Side-chain recognition in a nanobody complex with PqqD

An aspartate stands out on one helix of the target, a charged residue at the rim of a largely hydrophobic patch. The target is PqqD from Paracoccus, the peptide chaperone of pyrroloquinoline quinone biosynthesis, and the binder is a 126-residue nanobody. Nothing here is measured: both the structures and the effects on binding are computer predictions.

Target sequence: MTVQNRVAPAEPGDPGFVAPDPDPPLTDDTVPYLPRGVRLAHDRVRDMRVLLAPERAIQLVAIGDAILSALDGRTLGRIVADLAAAYGAPRDQIDADVRAFLQGLIDRRMVFVRLP

Starting nanobody: QVQLQESGGGLVQAGGSLTLSCAVSGLTRPIGVMGWFRQAPGKEREFVAAIVTIDDSTYYTDSVKGRFTISRDNAKNTVFLQMNSLKPEDTAVYYCAADTNLFALLPYDEAFYAYWGQGTQVTVSS

Co-folded model of the target and the binder:
Amino acid sequence: MTVQNRVAPAEPGDPGFVAPDPDPPLTDDTVPYLPRGVRLAHDRVRDMRVLLAPERAIQLVAIGDAILSALDGRTLGRIVADLAAAYGAPRDQIDADVRAFLQGLIDRRMVFVRLP
Amino acid sequence: QVQLQESGGGLVQAGGSLTLSCAVSGLTRPIGVMGWFRQAPGKEREFVAAIVTIDDSTYYTDSVKGRFTISRDNAKNTVFLQMNSLKPEDTAVYYCAADTNLFALLPYDEAFYAYWGQGTQVTVSS
């Protein structure tokens, strides 16, 4: 069933499992990041960028690739400012759209959030 | 109230062509993505094509690449699907979908789209 080199952390339901503390909410001063086991990759068969996780892959459009490539230690506020400049778009609209995208991935456990 | 109205469906012989169109009205924000999904009898609805308005990039499912072309007329909030070289396997109800998220980041995923049309039947005879 699950055979991925299993000195892994305890799973829900295992004896001794302790649920991790919830991530902080996604705010301008927090840092979104890709957790262990989630990465950007190139799908050679389809010639496209994908976000890979252990049990799924998400095909990325160019803008999604740009957002996820910016998860390099920058705060959300810095990422939004840089994207607004790159696309010449209103910052408040970019902010809302980037937050919605990242929140959807957080809900799917493909993006995590930490304090700087 | 947001409404999406598809047109252009019908019966066509294999090898033929159809153009679908979808007009969007009632939005208070600009459209960020417009797309087409289809559902064949007894099957799940599947992604066909999408166009992302911030950069006009287009995306297609593999089985329609090279045969279908998505395009839009921004002035009329209208999206088109030009379907060429039609096959019996293309027979389905075709649904227009749209969303106002400026970064249309999950265009393959039907859950991403907030607004849906009622569908138009395309039937390709052999």
């Amino acid at each position: 069933m699950t055979v991925q080199n299993r000195v892994a952390p305890a799973e829900p339901g295992d004896p001794g499992f302790v649920a991790p503390d919830p991530d902080p909410p996604l705010t301008d001063d927090t840092v979104p990041y890709l957790p262990r086991g989630v990465r950007l990759a190139h799908d050679r068969v389809r010639d496209m960028r994908v976000l890979l996780a252990p049990e799924r892959a998400i095909q990325l459009v160019a803008i999604g690739d740009a957002i996820l490539s910016a998860l390099d230690g920058r705060t959300l506020g810095r990422i939004v400012a840089d994207l607004a400049a790159a696309y010449g778009a209103p910052r408040d609209q970019i902010d809302a759209d980037v937050r919605a995208f990242l929140q959807g991935l957080i809900d799917r456990r493909m993006v995590f959030v930490r304090l700087p | 109230q947001v409404q999406l109205q598809e047109s252009g469906g019908g019966l066509v012989q294999a090898g033929g062509s159809l153009t679908l169109s979808c007009a969007v009205s009632g939005l208070t924000r600009p459209i960020g993505v417009m797309g087409w999904f289809r559902q064949a009898p007894g099957k799940e609805r599947e992604f066909v094509a999408a166009i992302v308005t911030i950069d006009d990039s287009t995306y297609y499912t593999d089985s329609v690449k090279g045969r279908f072309t998505i395009s839009r007329d921004n002035a009329k909030n209208t999206v088109f699907l030009q379907m060429n070289s039609l096959k019996p396997e293309d027979t389905a109800v075709y649904y227009c979908a749209a969303d106002t998220n400026l970064f249309a980041l999950l265009p393959y995923d039907e859950a991403f789209y907030a607004y849906w049309g009622q569908g138009t039947q395309v039937t390709v005879s052999s």

Residues are numbered sequentially along each chain, with no antibody numbering scheme. The aspartate is target D97, and the patch includes target I63, I67, Y87, I94, V98 and F101. The nanobody meets this surface mainly with CDR3, assisted by CDR2. Every substitution is in the nanobody, and each round is compared with the parent sequence, the best design up to that point.

Round 1. Y59R/Y108F alters two binder tyrosines. Y59 in CDR2 rests on target V61 and hydrogen-bonds to the backbone of A62, while Y108 in CDR3 lies against target Q59. Under these substitutions, predicted affinity goes down, and the model finds no reliable binding mode. Arginine may be a poor stand-in for a ring lying on valine, but the missing hydroxyl at 108 could also contribute.

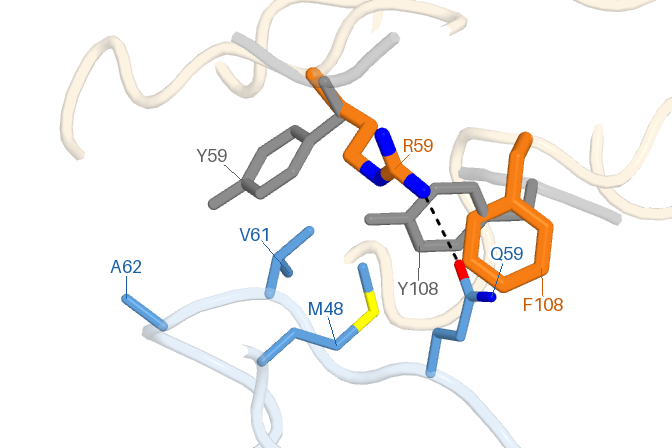
Y59R/Y108F near target M48, Q59, V61 and A62, with old side chains in gray, new ones in orange and target residues in blue. Each close-up shows one of several predicted models, with close polar atoms joined by dashes; the text goes by what most predictions agree on, which may be fewer bonds.

Round 2. D55T/Y59K falls within CDR2, replacing an aspartate that only grazes target A62 and I63 and the tyrosine on target V61. Should both changes be made, recognition is expected to deteriorate. The variant cannot be placed with confidence. Since D55 touches so little, exchanging the tyrosine for a flexible cation is the likelier cause.

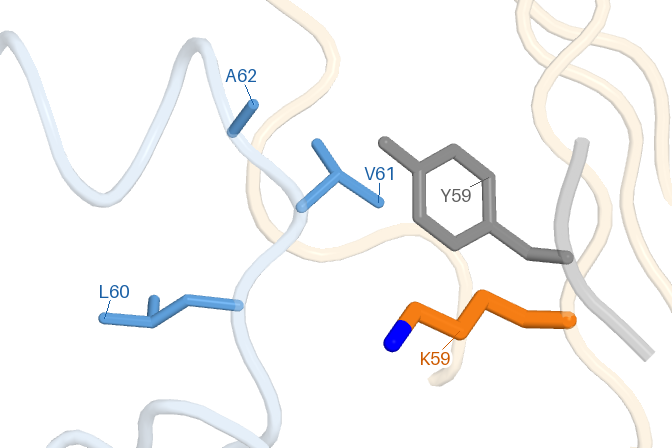
Y59K beside target L60, V61 and A62.

Round 3. L105I exchanges isomers at a CDR3 position that packs against target I63, I67 and F101. With this substitution, the binder is predicted to hold the target about as well as the parent sequence does. Isoleucine only brushes target V61, I63 and F101. That lighter contact costs so little suggests that the leucine contributes only modestly.

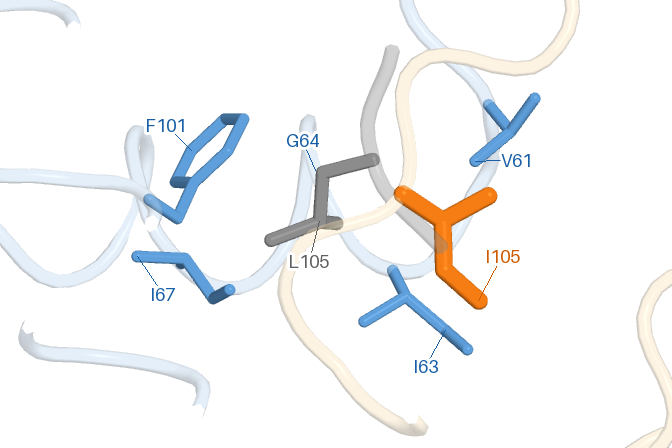
L105I among target V61, I63, G64, I67 and F101.

Round 4. Y59N/L105R replaces the binder's ring on target V61 and its leucine on target I63, I67 and F101. Under this pair, computed affinity falls, and no dependable complex emerges. Both substitutions bring polar groups to nonpolar surface, and arginine would be especially costly to strip of water, so either may be responsible.

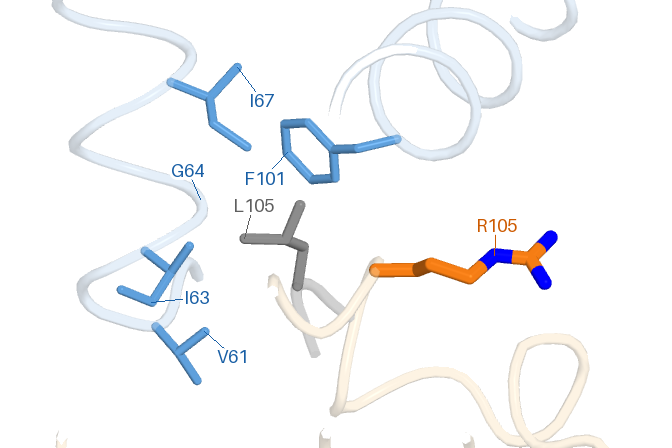
L105R with target V61, I63, G64, I67 and F101.

Round 5. N101Y enlarges a CDR3 asparagine that sits against target D97. Should it be made, modelled recognition worsens, and the binder's placement becomes uncertain. As the only change in this round, it suggests that the space beside the aspartate suits a small polar amide better than a bulky ring.

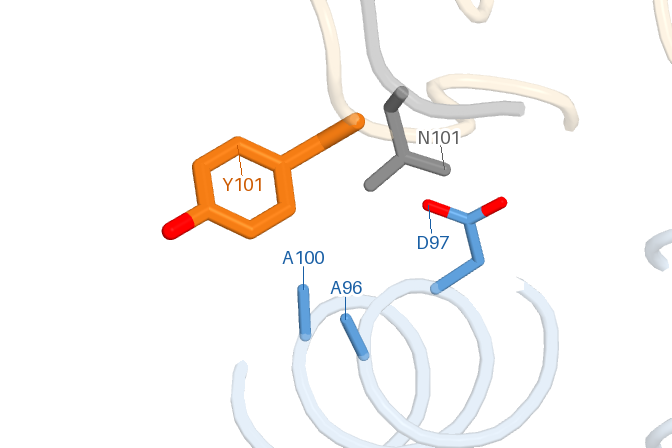
N101Y next to target A96, D97 and A100.

Round 6. L102K/A104T/L105I changes three CDR3 residues. L102 lies on target Q93 and I94 and hydrogen-bonds through its backbone to D97, A104 skims target V61, and binder L105 meets the hydrophobic patch. This variant is predicted to bind more loosely, with no settled orientation. L105I alone is roughly neutral, so suspicion falls on the lysine, the threonine or the combination.

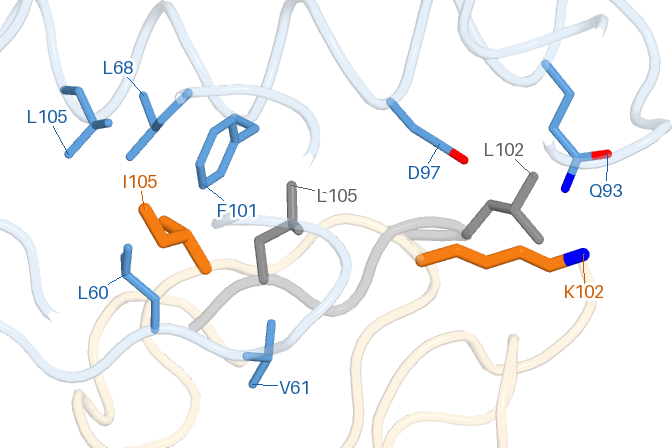
L105I and L102K, with target L60, V61, L68, Q93, D97, F101 and L105.

Round 7. L102P/L105Y replaces the same two binder leucines, one by target Q93, I94 and D97, the other by target I63, I67 and F101. Under these changes, expected affinity drops, and the model offers no trustworthy arrangement. Proline has no backbone NH to donate to an aspartate and restricts the loop's shape. That could suffice, so the tyrosine cannot be judged separately.

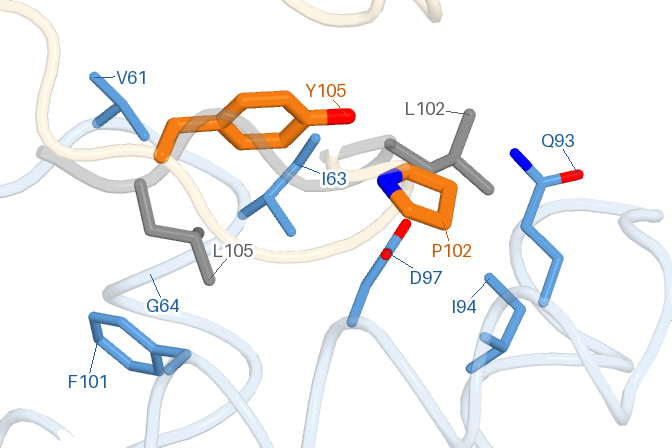
L105Y and L102P laid onto the parent's pose, near target V61, I63, G64, Q93, I94, D97 and F101.

Round 8. P30I/L105W replaces a CDR1 proline that has no steady target contact and the CDR3 leucine on target I63, I67 and F101. Should both be made, predicted recognition improves greatly, and this becomes the parent sequence. Binder I30 packs against target P90, and its backbone hydrogen-bonds to Q93. Binder W105 reaches I58, F101 and the target's own L105, while binder F103 gives up a backbone hydrogen bond to D97. The broad indole and the new CDR1 foothold may both help, but this round cannot divide the credit.

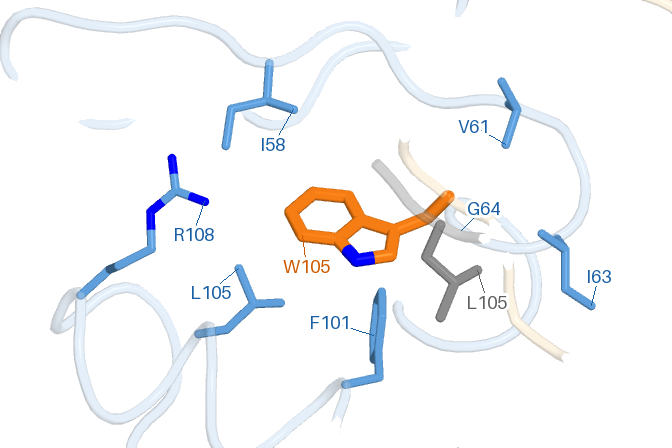
L105W among target I58, V61, I63, G64, F101, L105 and R108.

Round 9. I54V/Y59R/T100L shortens the CDR2 isoleucine on target I63 and Y87, removes the tyrosine on target V61, and replaces a CDR3 threonine whose backbone bonds to target Q93. The resulting binder is predicted to bind far more loosely and has no convincing pose. Every replacement of Y59 so far accompanies a decline, although never as the sole change, and valine may also fall short of the patch.

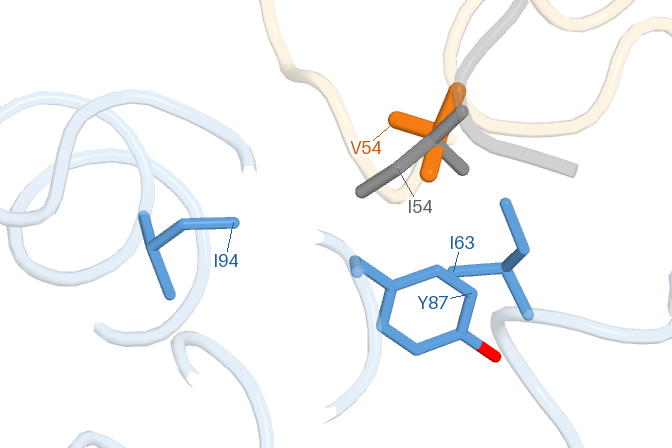
I54V facing target I63, Y87 and I94.

Round 10. D55A/F103G trims the binder aspartate that grazes target A62 and I63 and removes the CDR3 ring seated among target I63, I67, L83, I94, D97 and V98. Under this pair, modelled affinity goes down sharply, leaving no credible complex. Glycine would empty the hydrophobic pocket and loosen the loop, which probably outweighs the change at 55.

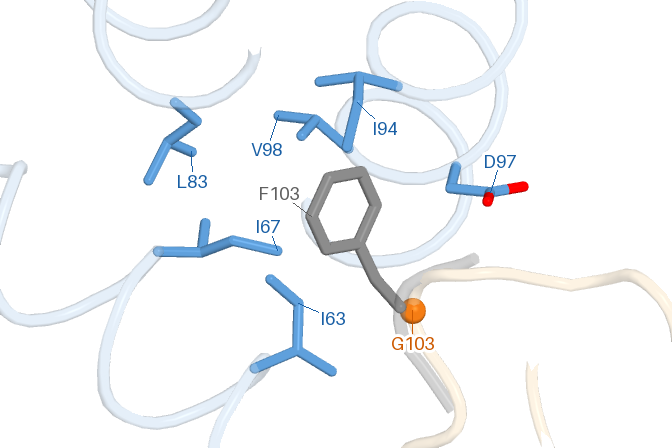
F103G amid target I63, I67, L83, I94, D97 and V98.

Round 11. W105I replaces the binder's indole on target I58, F101 and L105. Should this substitution be made, recognition is predicted to deteriorate severely, and the binding mode is no longer well defined. This single change shows that the parent sequence depends on the tryptophan in the model. Isoleucine and leucine, nearly interchangeable in round 3, are probably both too small to span the surface it covers.

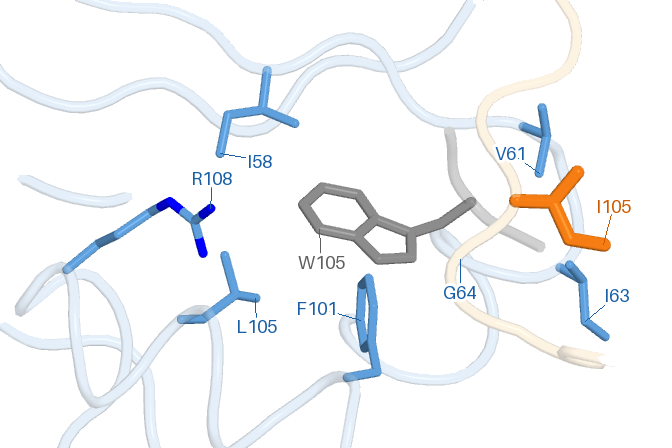
W105I with target I58, V61, I63, G64, F101, L105 and R108.

Round 12. I54L/D56G/P107I changes the CDR2 isoleucine on target I63 and Y87, a nearby aspartate with no lasting target contact, and the CDR3 proline on target V61. This binder is predicted to bind more tightly and becomes the parent sequence. L54 and I107 keep their predecessors' partners, and G56 remains out of contact. Binder L102 gains packing against target D97, and binder F103 against target F101. The loops may settle more snugly, though no one substitution can be credited.

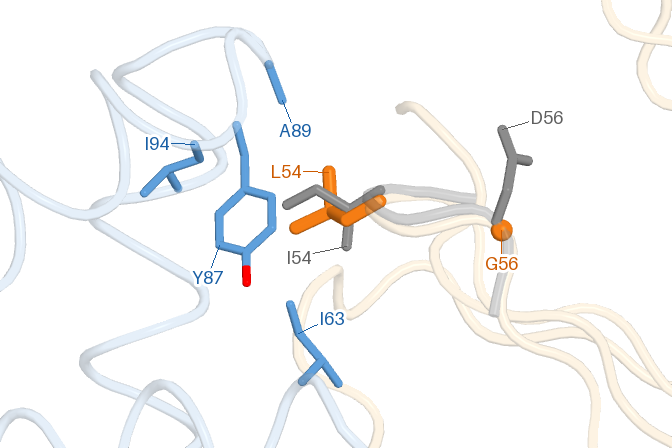
I54L and D56G, with target I63, Y87, A89 and I94.

Round 13. R29H/F103N replaces a CDR1 arginine, which lies along target Q93 and forms a salt bridge with D97, and the phenylalanine in the hydrophobic pocket. Under these substitutions, computed affinity falls steeply, and the binder cannot be reliably positioned. Histidine is shorter and mostly uncharged, while asparagine is small and polar for a cavity lined with hydrocarbon. Either mismatch could explain the loss.

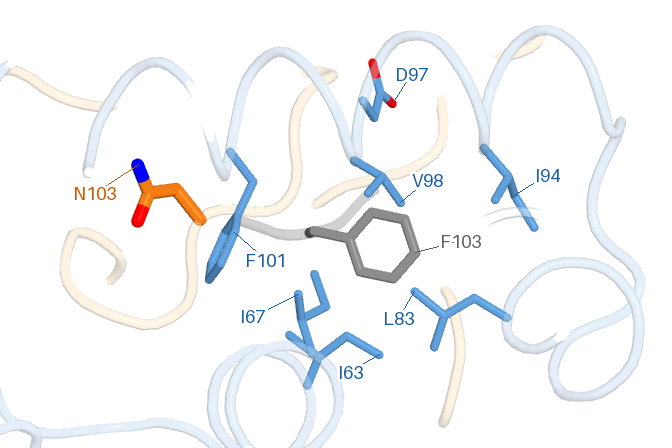
F103N laid onto the parent's pose, among target I63, I67, L83, I94, D97, V98 and F101.

Round 14. L54N/N101L swaps residue types between the binder's contact with target I63 and Y87 and its contact with target D97. Should the swap be made, expected recognition becomes far worse, with no clear docking position. An amide would face nonpolar surface and a hydrocarbon would face a carboxylate. The second mismatch agrees with round 5, though both may matter.

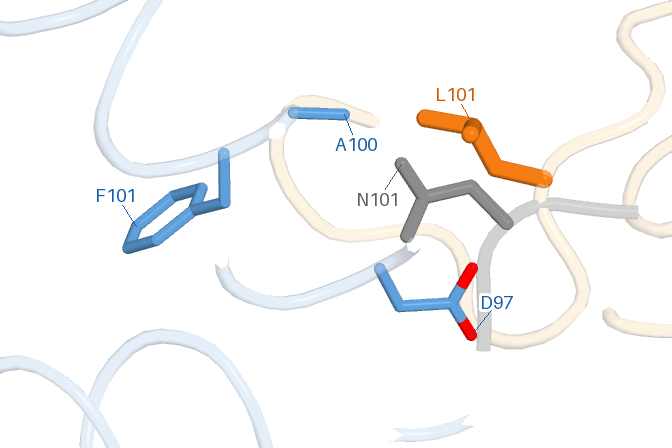
N101L beside target D97, A100 and F101.

Round 15. L102R/W105L replaces the binder leucine on target Q93, I94 and D97 and the tryptophan now touching target I58, L60, F101 and L105. The variant is predicted to bind much more loosely, and its pose is uncertain. Given round 11, losing the indole is probably enough. Any attraction between the new arginine and D97 does not make up the difference.

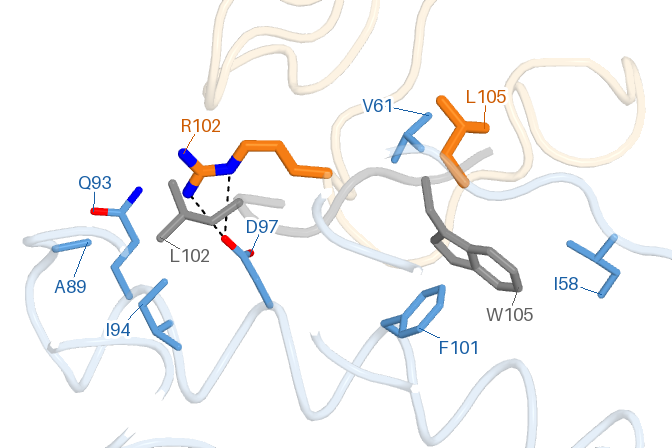
W105L and L102R, with target I58, V61, A89, Q93, I94, D97 and F101.

Round 16. D99E adds one methylene to a CDR3 residue that makes no steady contact with the target. Under this substitution, predicted affinity goes up markedly, and the variant becomes the parent sequence. E99 also stays clear of the target, but its neighbours shift. Binder N101 gains a hydrogen bond to the backbone of target D97, and binder W105 gains target L51 and G64 while leaving target L105. Binder T100 loses its backbone bond to target Q93. An indirect effect on loop shape is plausible, although the contacts do not readily explain so large a gain.

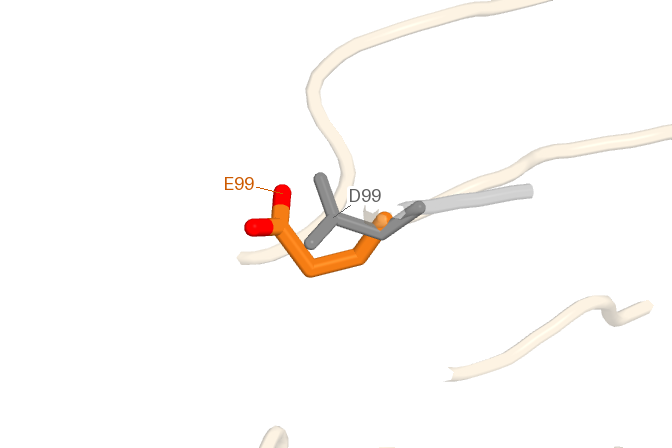
D99E, with no target residue close enough to be drawn.

Round 17. R29N/Y59W/F103Y changes the binder arginine paired with target D97, the tyrosine on target V61 and A62, and the phenylalanine in the pocket. Should all three be made, modelled recognition deteriorates greatly, and no confident placement remains. Asparagine cannot form the salt bridge, tryptophan lacks the phenolic hydroxyl, and tyrosine would push a hydroxyl into nonpolar surroundings. Their separate costs are unknown.

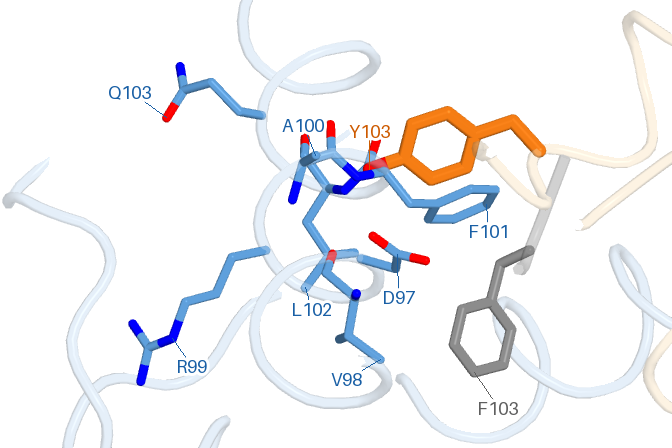
F103Y laid onto the parent's pose, with target residues D97 through Q103.

The best design overall is that of round 16, carrying P30I/I54L/D56G/D99E/L105W/P107I. It is predicted to bind far better than the starting nanobody, through a confidently modelled interface.

Final nanobody: QVQLQESGGGLVQAGGSLTLSCAVSGLTRIIGVMGWFRQAPGKEREFVAAIVTLDGSTYYTDSVKGRFTISRDNAKNTVFLQMNSLKPEDTAVYYCAAETNLFAWLIYDEAFYAYWGQGTQVTVSS

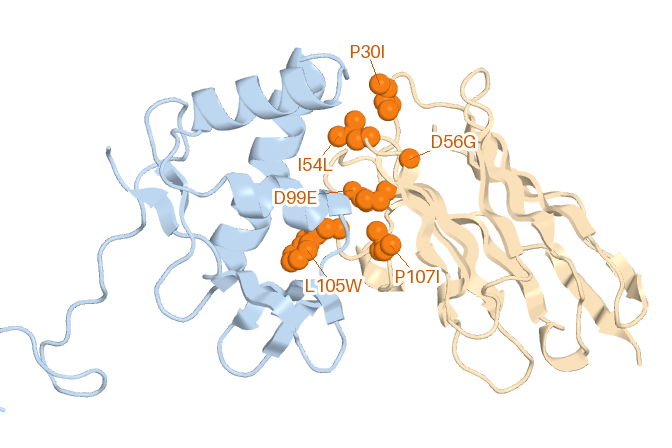
The final complex, with the target in pale blue, the binder in pale orange and side chains that differ from the start as orange spheres.

For this target, the predictions favor two aromatic anchors in CDR3. Binder F103 fills the pocket formed by target I63, I67, L83, I94, V98 and F101. Binder W105, the anchor tested on its own, spreads over target L51, I58, L60, G64, L68 and F101. Aliphatic side chains complete the cover, with binder V52 and L54 on target I63, I107 on target V61 and I30 on target P90. Binder Y59 and Y108 flank target V61, with Y59 also bonding to the backbone of A62.

At target D97, the favored partners are an arginine at binder position 29, a small amide at 101 and the backbone of L102. Behind these contacts, glutamate is preferred to aspartate at binder position 99.

The predictions argue against shrinking W105 or putting a bulky ring at 101. On the weaker evidence of combined substitutions, they also discourage small or polar residues at 103, asparagine at 54, proline or a positive charge at 102, and the loss of R29 or Y59.